# Mutating a minibinder against an ABC transporter domain

An aspartate stands out in this binding site, ending a run of hydrophobic strand residues with a glutamate beside it. It belongs to the target, an ABC transporter domain-containing protein.

Target sequence: MINSLTVLENITLPMRFENINSRKAEERAKFLIKQVGLEGKENNKISEISGGQMQRVAIARALANNPKIILADEPTGNLDSKSGMQIMEILKDLNKQGITLIIVTHDLNIANTAGRIIKIRDGEIVES

Starting minibinder: QLIPIAFIPANGSAAEEYMRRLAKSKSFRQIEKVVAEIAKENEILFSPIYGLDGDEEEEEEEEQ

Predicted complex (target, then binder):
């Protein structure tokens, strides 16, 4: 995240690095902002939003160039349980849209929604 | 160090092989590398999402 940029600007960066037209990048970013529930926050600076809202920005930014795989590192680790549940709902909806999720997390409630959990110790599966 | 990974495939394709390859990882950075390799092999794009602390790394040394 770049603190001097707005929510909208942070989300458009990956597309601008791919030489996407500025108007198309802005339209895509506004769509993603709505999809992650941040309507009305487009022009806020990153310093002006909550941790849960910042995580929604990170998700929207990750979606900018239409990935098929999302790898999430403790996506709710710094959030309260309510905000964390909302983040997981967003990720689950993305999975239903055809995105594969790989989530590194110590939260067993997240693990139960995944359907498959592996535990790795020193390069070996400990529990399958 | 124990690394728990939730794997939620979009469809039921080669999930078992991906899980085997991920299991050889000893850190999040190695997991990210494996995911990048899988994406490249399948000609698809992957994107990471770091936790709120994940963007605090200093810029890497520039190429000479």

All structures and outcomes here were predicted by computer, and none was measured. The starting binder paired two strands with target strands and rested two helices against the target. Each variant was made from the best design so far, the incumbent, and compared with it. Mutations always refer to the binder.

## 1. p.Ile3Arg

Judged against the starting design, p.Ile3Arg had a firmer predicted hold and became the incumbent. Ile3, in the binder's first strand, had made a backbone hydrogen bond with target Ile120. Arginine instead formed salt bridges with target Asp73 and Glu74 and lay against Val104. Charge pairing probably helped, although backbone partners also shifted along the strand.

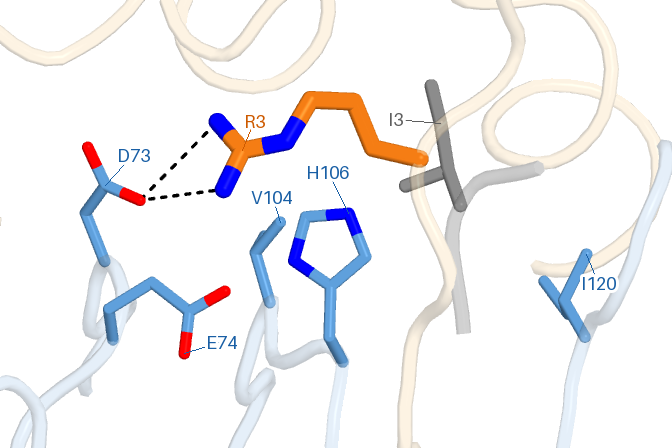
p.Ile3Arg near target Asp73, Glu74 and Val104, with the old side chain gray, the new one orange and target residues blue. The close-ups each come from a single predicted structure, whose polar contacts are dashed; the text follows the consensus of the predictions, so the two can differ.

## 2. p.Phe28Leu

Modeling suggested that p.Phe28Leu greatly loosened binding. Phe28, in the binder's second helix, had covered target Leu71, Asp73 and Val104. The mutant could not be placed reliably, so its contacts are unknown. Leucine may be too small for this patch.

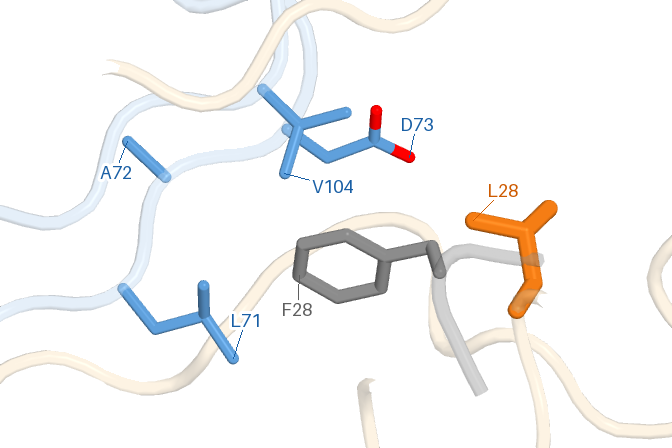
p.Phe28Leu laid onto the earlier design's pose, beside target Leu71, Asp73 and Val104.

## 3. p.Phe7Gln

The p.Phe7Gln mutant was expected to bind far less avidly than the incumbent. Phe7, in the first strand, had rested on target Thr100, Ile102 and Ile118. Glutamine lost that packing, its backbone bonded to target Arg116 instead of Ile118, and the binder shifted. A polar amide probably suits this largely hydrophobic surface poorly.

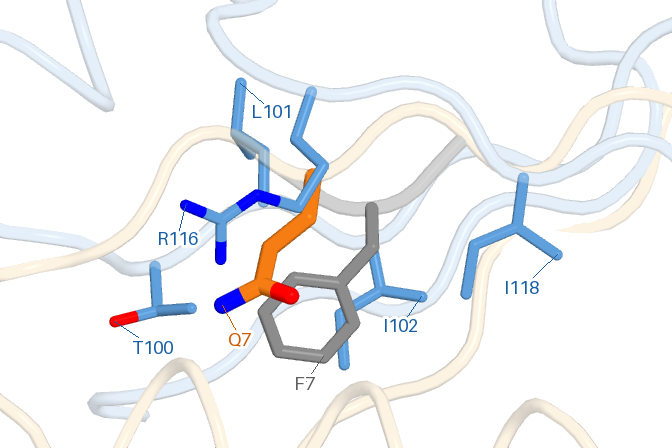
p.Phe7Gln among target Thr100, Ile102, Arg116 and Ile118.

## 4. p.Phe7Met

The predicted hold of p.Phe7Met was looser than the incumbent's. Methionine only grazed the target residues that phenylalanine had pressed against. Hydrophobicity alone was apparently insufficient, and side-chain shape may matter too.

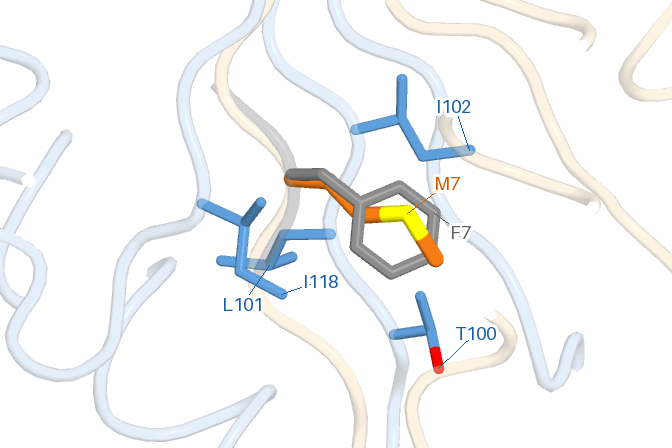
p.Phe7Met beside target Thr100, Ile102 and Ile118.

## 5. p.Leu2Glu

The model indicated that p.Leu2Glu weakened binding severely. Leu2, just before the first strand, had touched target Asp122. No trustworthy pose emerged for the mutant, but repulsion between two carboxylates is a plausible explanation.

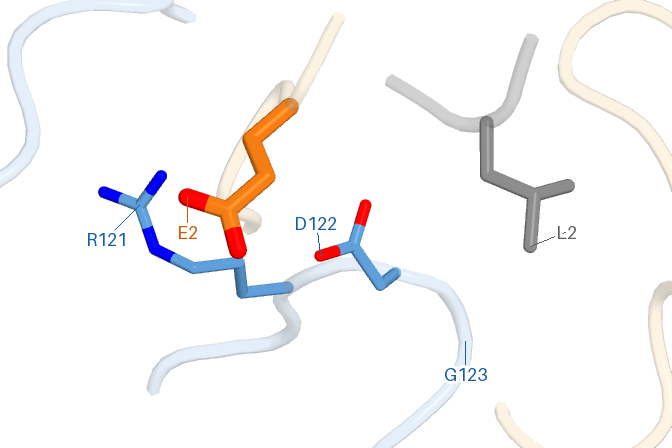
p.Leu2Glu laid onto the earlier design's pose, near target Arg121, Asp122 and Gly123.

## 6. p.Leu2Pro/p.Phe7Leu/p.Ile8Trp

The p.Leu2Pro/p.Phe7Leu/p.Ile8Trp mutant was expected to bind more avidly, and all three mutations were carried forward. Position 2 moved from target Asp122 to Ile120. Leu7 kept contact with target Ile102, while its backbone now paired with Gly115 and Arg116.

In the same strand, Trp8 retained isoleucine's contacts with target Asn95 and Leu101 and reached Met88, Lys92, Ile103, Thr113 and Ala114, also hydrogen-bonding to the Thr113 backbone. An indole offers both a broad face and a hydrogen-bond donor, but no variant isolated its contribution.

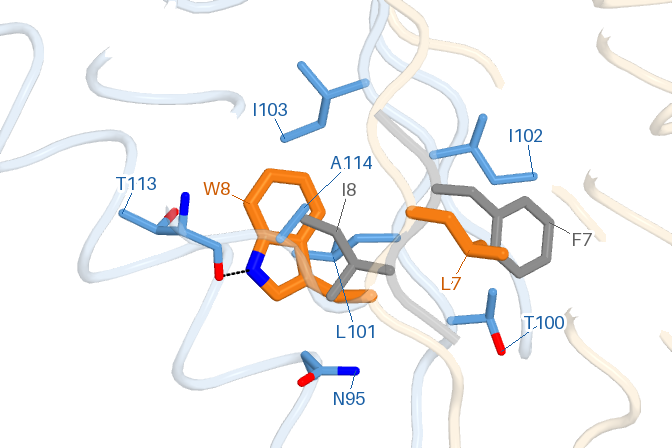
p.Ile8Trp and p.Phe7Leu among target Asn95, Leu101, Ile102, Ile103 and Thr113.

## 7. p.Ala15Lys

Against the incumbent, p.Ala15Lys had a firmer computed hold and was kept. Ala15, in a binder loop, had merely brushed target Arg116, and lysine found no stable partner. Elsewhere, binder Leu7 gained contact with target Ile118, while binder Glu16 approached the like-charged target Glu127. These contacts do not clearly explain the gain.

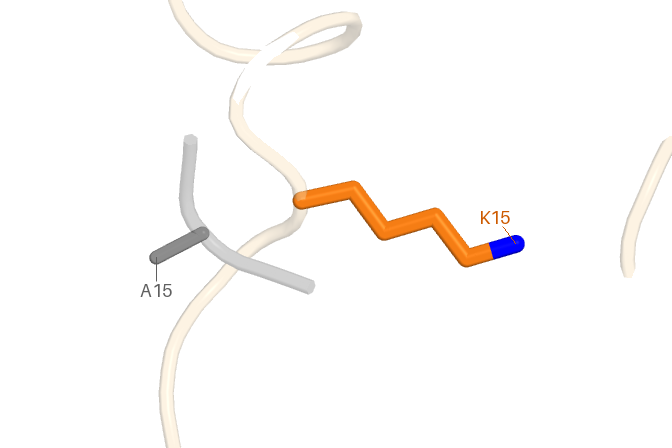
p.Ala15Lys with the old binder laid onto the new pose and no target residue near enough to draw.

## 8. p.Arg3Leu/p.Ala14Gln/p.Phe46Tyr

Modeling suggested that p.Arg3Leu/p.Ala14Gln/p.Phe46Tyr greatly loosened binding. Leu3 still touched target Val104 but could not form the salt bridges with Asp73 and Glu74. Loop residue Gln14 leaned on target Arg116, which alanine had only skimmed. Tyr46, in the second strand, kept target Ile69 but lost Leu71. The missing charge is the likeliest cause, given variant 1, though the mutations came together.

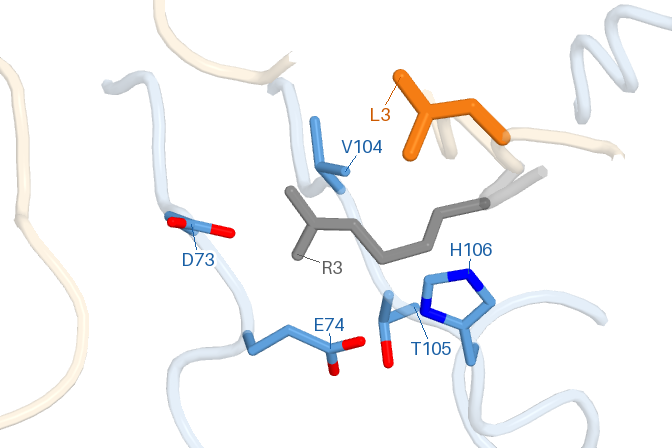
p.Arg3Leu beside target Asp73, Glu74 and Val104.

## 9. p.Leu7Phe/p.Ser13Glu/p.Glu32Met

The p.Leu7Phe/p.Ser13Glu/p.Glu32Met mutant was expected to bind about as well as the incumbent, which stayed. Phe7 kept target Ile102, exchanging Ile118 for Thr100 and Arg116. Loop position 13 had no lasting target contact either way, and helix position 32 still met target Leu71. Barring offsetting effects, leucine and phenylalanine both suited position 7.

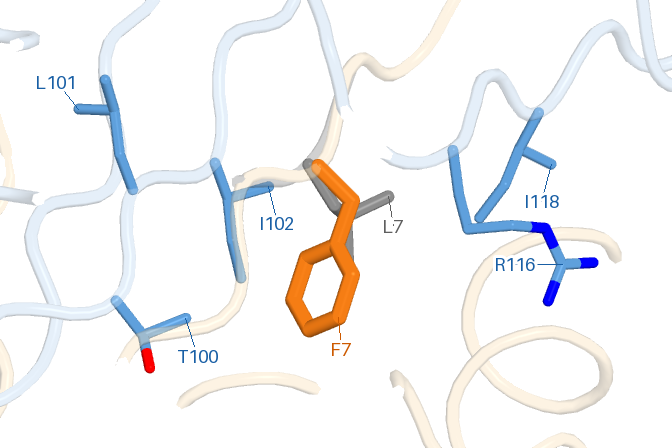
p.Leu7Phe among target Thr100, Ile102, Arg116 and Ile118.

## 10. p.Pro4Lys/p.Ile49Val/p.Leu52Gln

The predicted hold of p.Pro4Lys/p.Ile49Val/p.Leu52Gln was neither firmer nor looser, so the incumbent remained. Lys4, in the first strand, traded target Lys119 for Leu108 and Ile117. In the second strand, the shorter Val49 kept target Ile59 and Ala72 but lost Ala62 and Ile70. Loop residue Gln52 touched target Met54 and made a backbone hydrogen bond to Asn78, which leucine had barely reached. Gains and losses may have canceled.

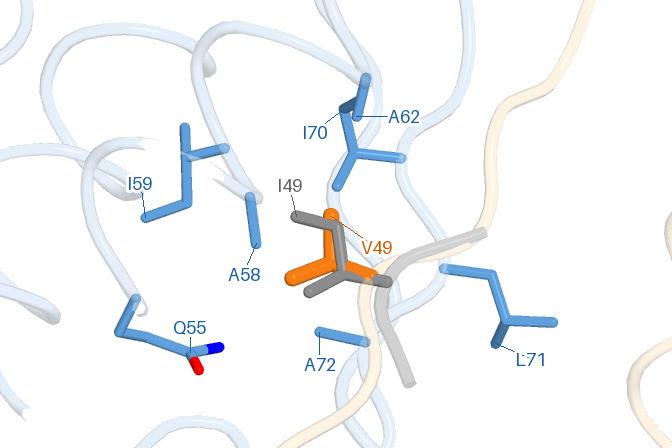
p.Ile49Val among target Ile59, Ala62, Ile70 and Ala72.

## 11. p.Ala10Glu

The modeled complex suggested that p.Ala10Glu loosened binding. Ala10, in the loop after the first strand, had nestled against target Gly98 and Ile99. Glutamate preserved the backbone hydrogen bond to target Thr100 but lost Ile99. A long, charged side chain may fit this close approach poorly.

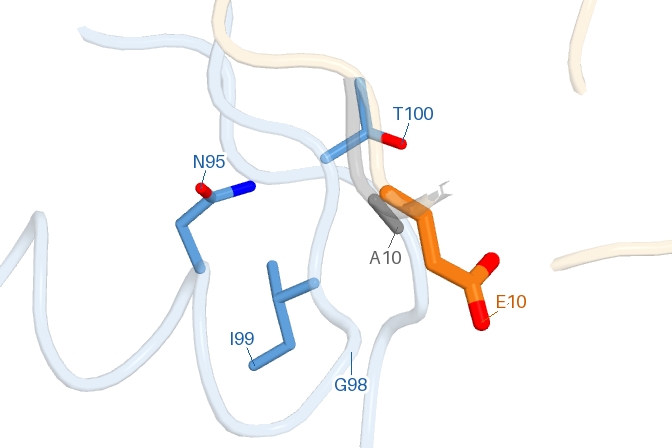
p.Ala10Glu beside target Gly98, Ile99 and Thr100.

## 12. p.Ile49Asn

The p.Ile49Asn mutant was expected to bind far less avidly. Asparagine maintained backbone pairing with target Leu71 and Asp73, but of isoleucine's packing partners, Ile59, Ala62, Ile70 and Ala72, only the last remained. Since valine had been tolerated alongside other mutations, polarity in a hydrophobic pocket probably mattered more than size.

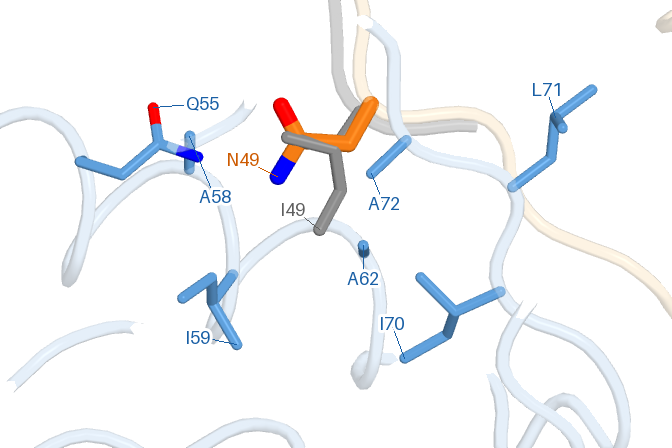
p.Ile49Asn among target Ile59, Ala62, Ile70 and Ala72.

## 13. p.Pro4Tyr

Judged against the incumbent, p.Pro4Tyr had a firmer predicted hold and replaced it. Tyrosine retained proline's backbone bond with target Thr105 and its contact with Lys119, then added His106, Leu108, Ala111 and Ile117. The ring probably covered surface that proline left open, and more fully than lysine had.

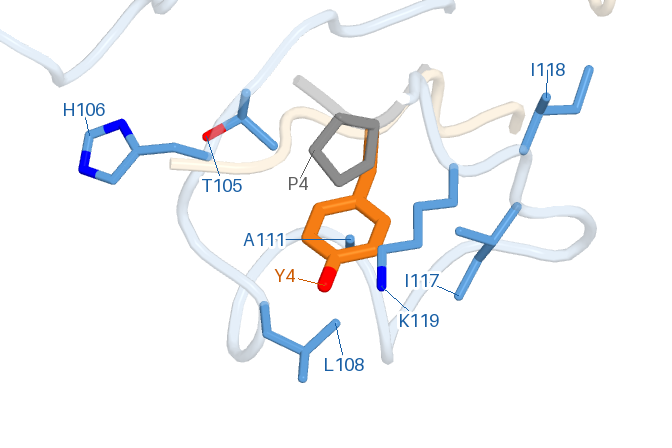
p.Pro4Tyr among target His106, Leu108, Ala111, Ile117 and Lys119.

## 14. p.Pro2Gly/p.Glu32Thr/p.Phe46Tyr

Modeling suggested that p.Pro2Gly/p.Glu32Thr/p.Phe46Tyr left binding essentially unchanged, and none was adopted. Gly2 gave up target Lys119 and only grazed His106. Thr32 still met target Leu71, while Tyr46 again kept Ile69 but lost Leu71. Tolerance of Tyr46 here made it a less likely culprit in variant 8.

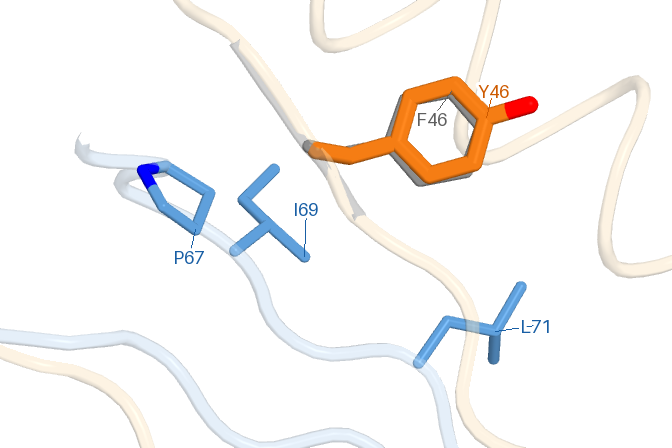
p.Phe46Tyr beside target Pro67, Ile69 and Leu71.

## 15. p.Phe46Trp

The p.Phe46Trp mutant was expected to bind much as the incumbent did and was not kept. Tryptophan lay on target Ile69 and Leu71, just as phenylalanine had. The larger ring apparently found little more to cover.

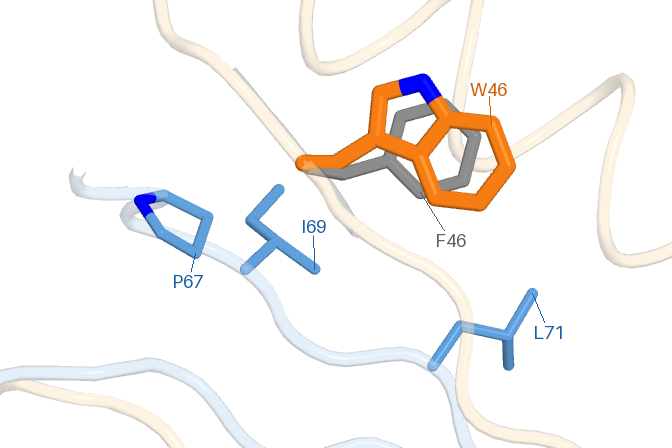
p.Phe46Trp beside target Pro67, Ile69 and Leu71.

## 16. p.Phe28Met

The computed hold of p.Phe28Met was far looser than the incumbent's. Methionine still touched target Leu71, Asp73 and Val104, losing only Ala72. That difference hardly explains so large a drop, but together with the leucine result it suggested a need for phenylalanine's flat, rigid shape.

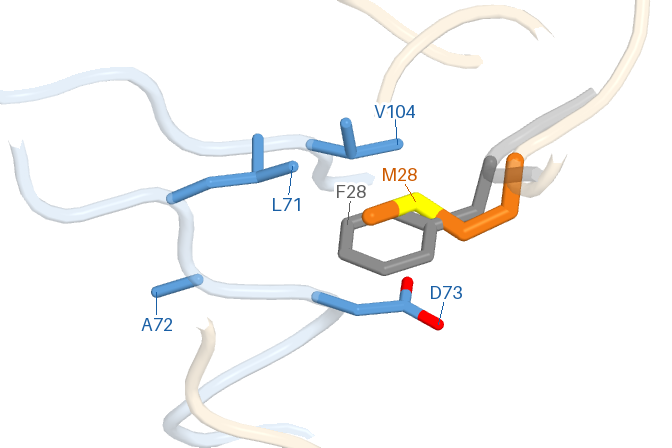
p.Phe28Met among target Leu71, Ala72, Asp73 and Val104.

## 17. p.Ile5Met/p.Pro9Thr/p.Phe28Tyr

The model indicated that p.Ile5Met/p.Pro9Thr/p.Phe28Tyr weakened binding sharply. Met5, in the first strand, kept target Ile118 but exchanged Ile120 for Ile102 and Val104. Loop residue Thr9 preserved proline's backbone hydrogen bond to target Asn95. Tyr28 lost target Leu71 and Ala72 and only skimmed Asp73 and Val104. Its hydroxyl may not fit there, although the other mutations could share responsibility.

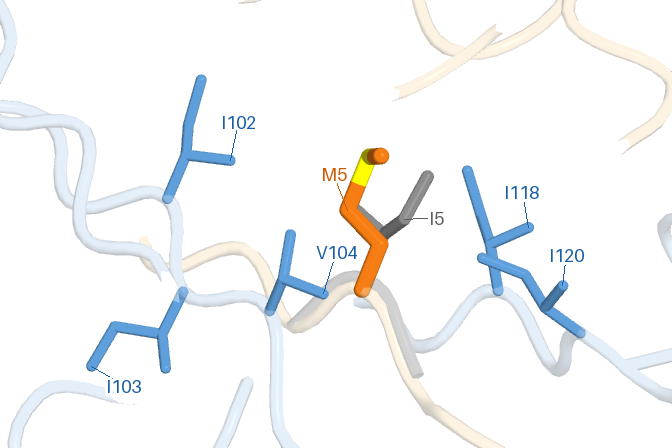
p.Ile5Met among target Ile102, Val104, Ile118 and Ile120.

## The final design

The best design overall was variant 13, carrying p.Leu2Pro/p.Ile3Arg/p.Pro4Tyr/p.Phe7Leu/p.Ile8Trp/p.Ala15Lys. It was predicted to bind far better than the starting design, and its interface was modeled with confidence.

Final sequence: QPRYIALWPANGSAKEEYMRRLAKSKSFRQIEKVVAEIAKENEILFSPIYGLDGDEEEEEEEEQ

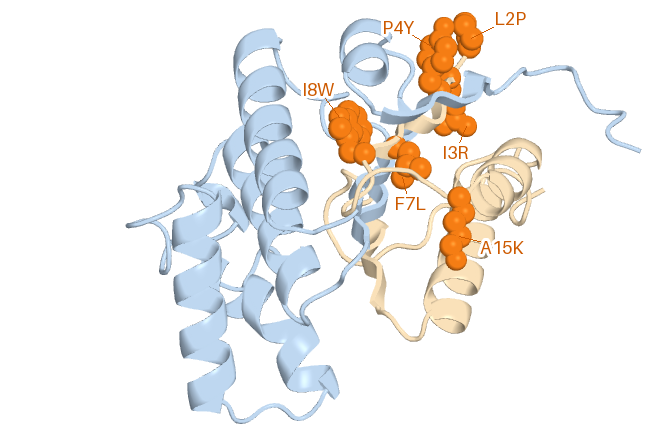
The whole final complex, with the target pale blue, the binder pale orange and side chains that differ from the start as orange spheres.

## What this target wants

The predictions favored two backbone-paired binder strands with closely fitting side chains. On the first, they favored arginine at position 3 facing target Asp73, tyrosine at 4 against target Leu108 and Ile117, and leucine or phenylalanine at 7 on target Ile102. Tryptophan at 8 made broad contact around target Asn95 and Thr113, though it was never tested alone.

On the second strand, they favored a branched hydrophobic residue at 49, against target Ile59 and Ala72. The second helix did best with phenylalanine at 28, over target Leu71 and Val104, and every variant replacing it fared far worse. Binder position 10 preferred alanine to glutamate, and lysine at 15 helped for unclear reasons. Position 32 appeared permissive, and 46 accepted each aromatic tried.

The predictions argued against glutamate at binder positions 2 and 10, glutamine or methionine at 7, asparagine at 49, and giving up either Arg3 or Phe28.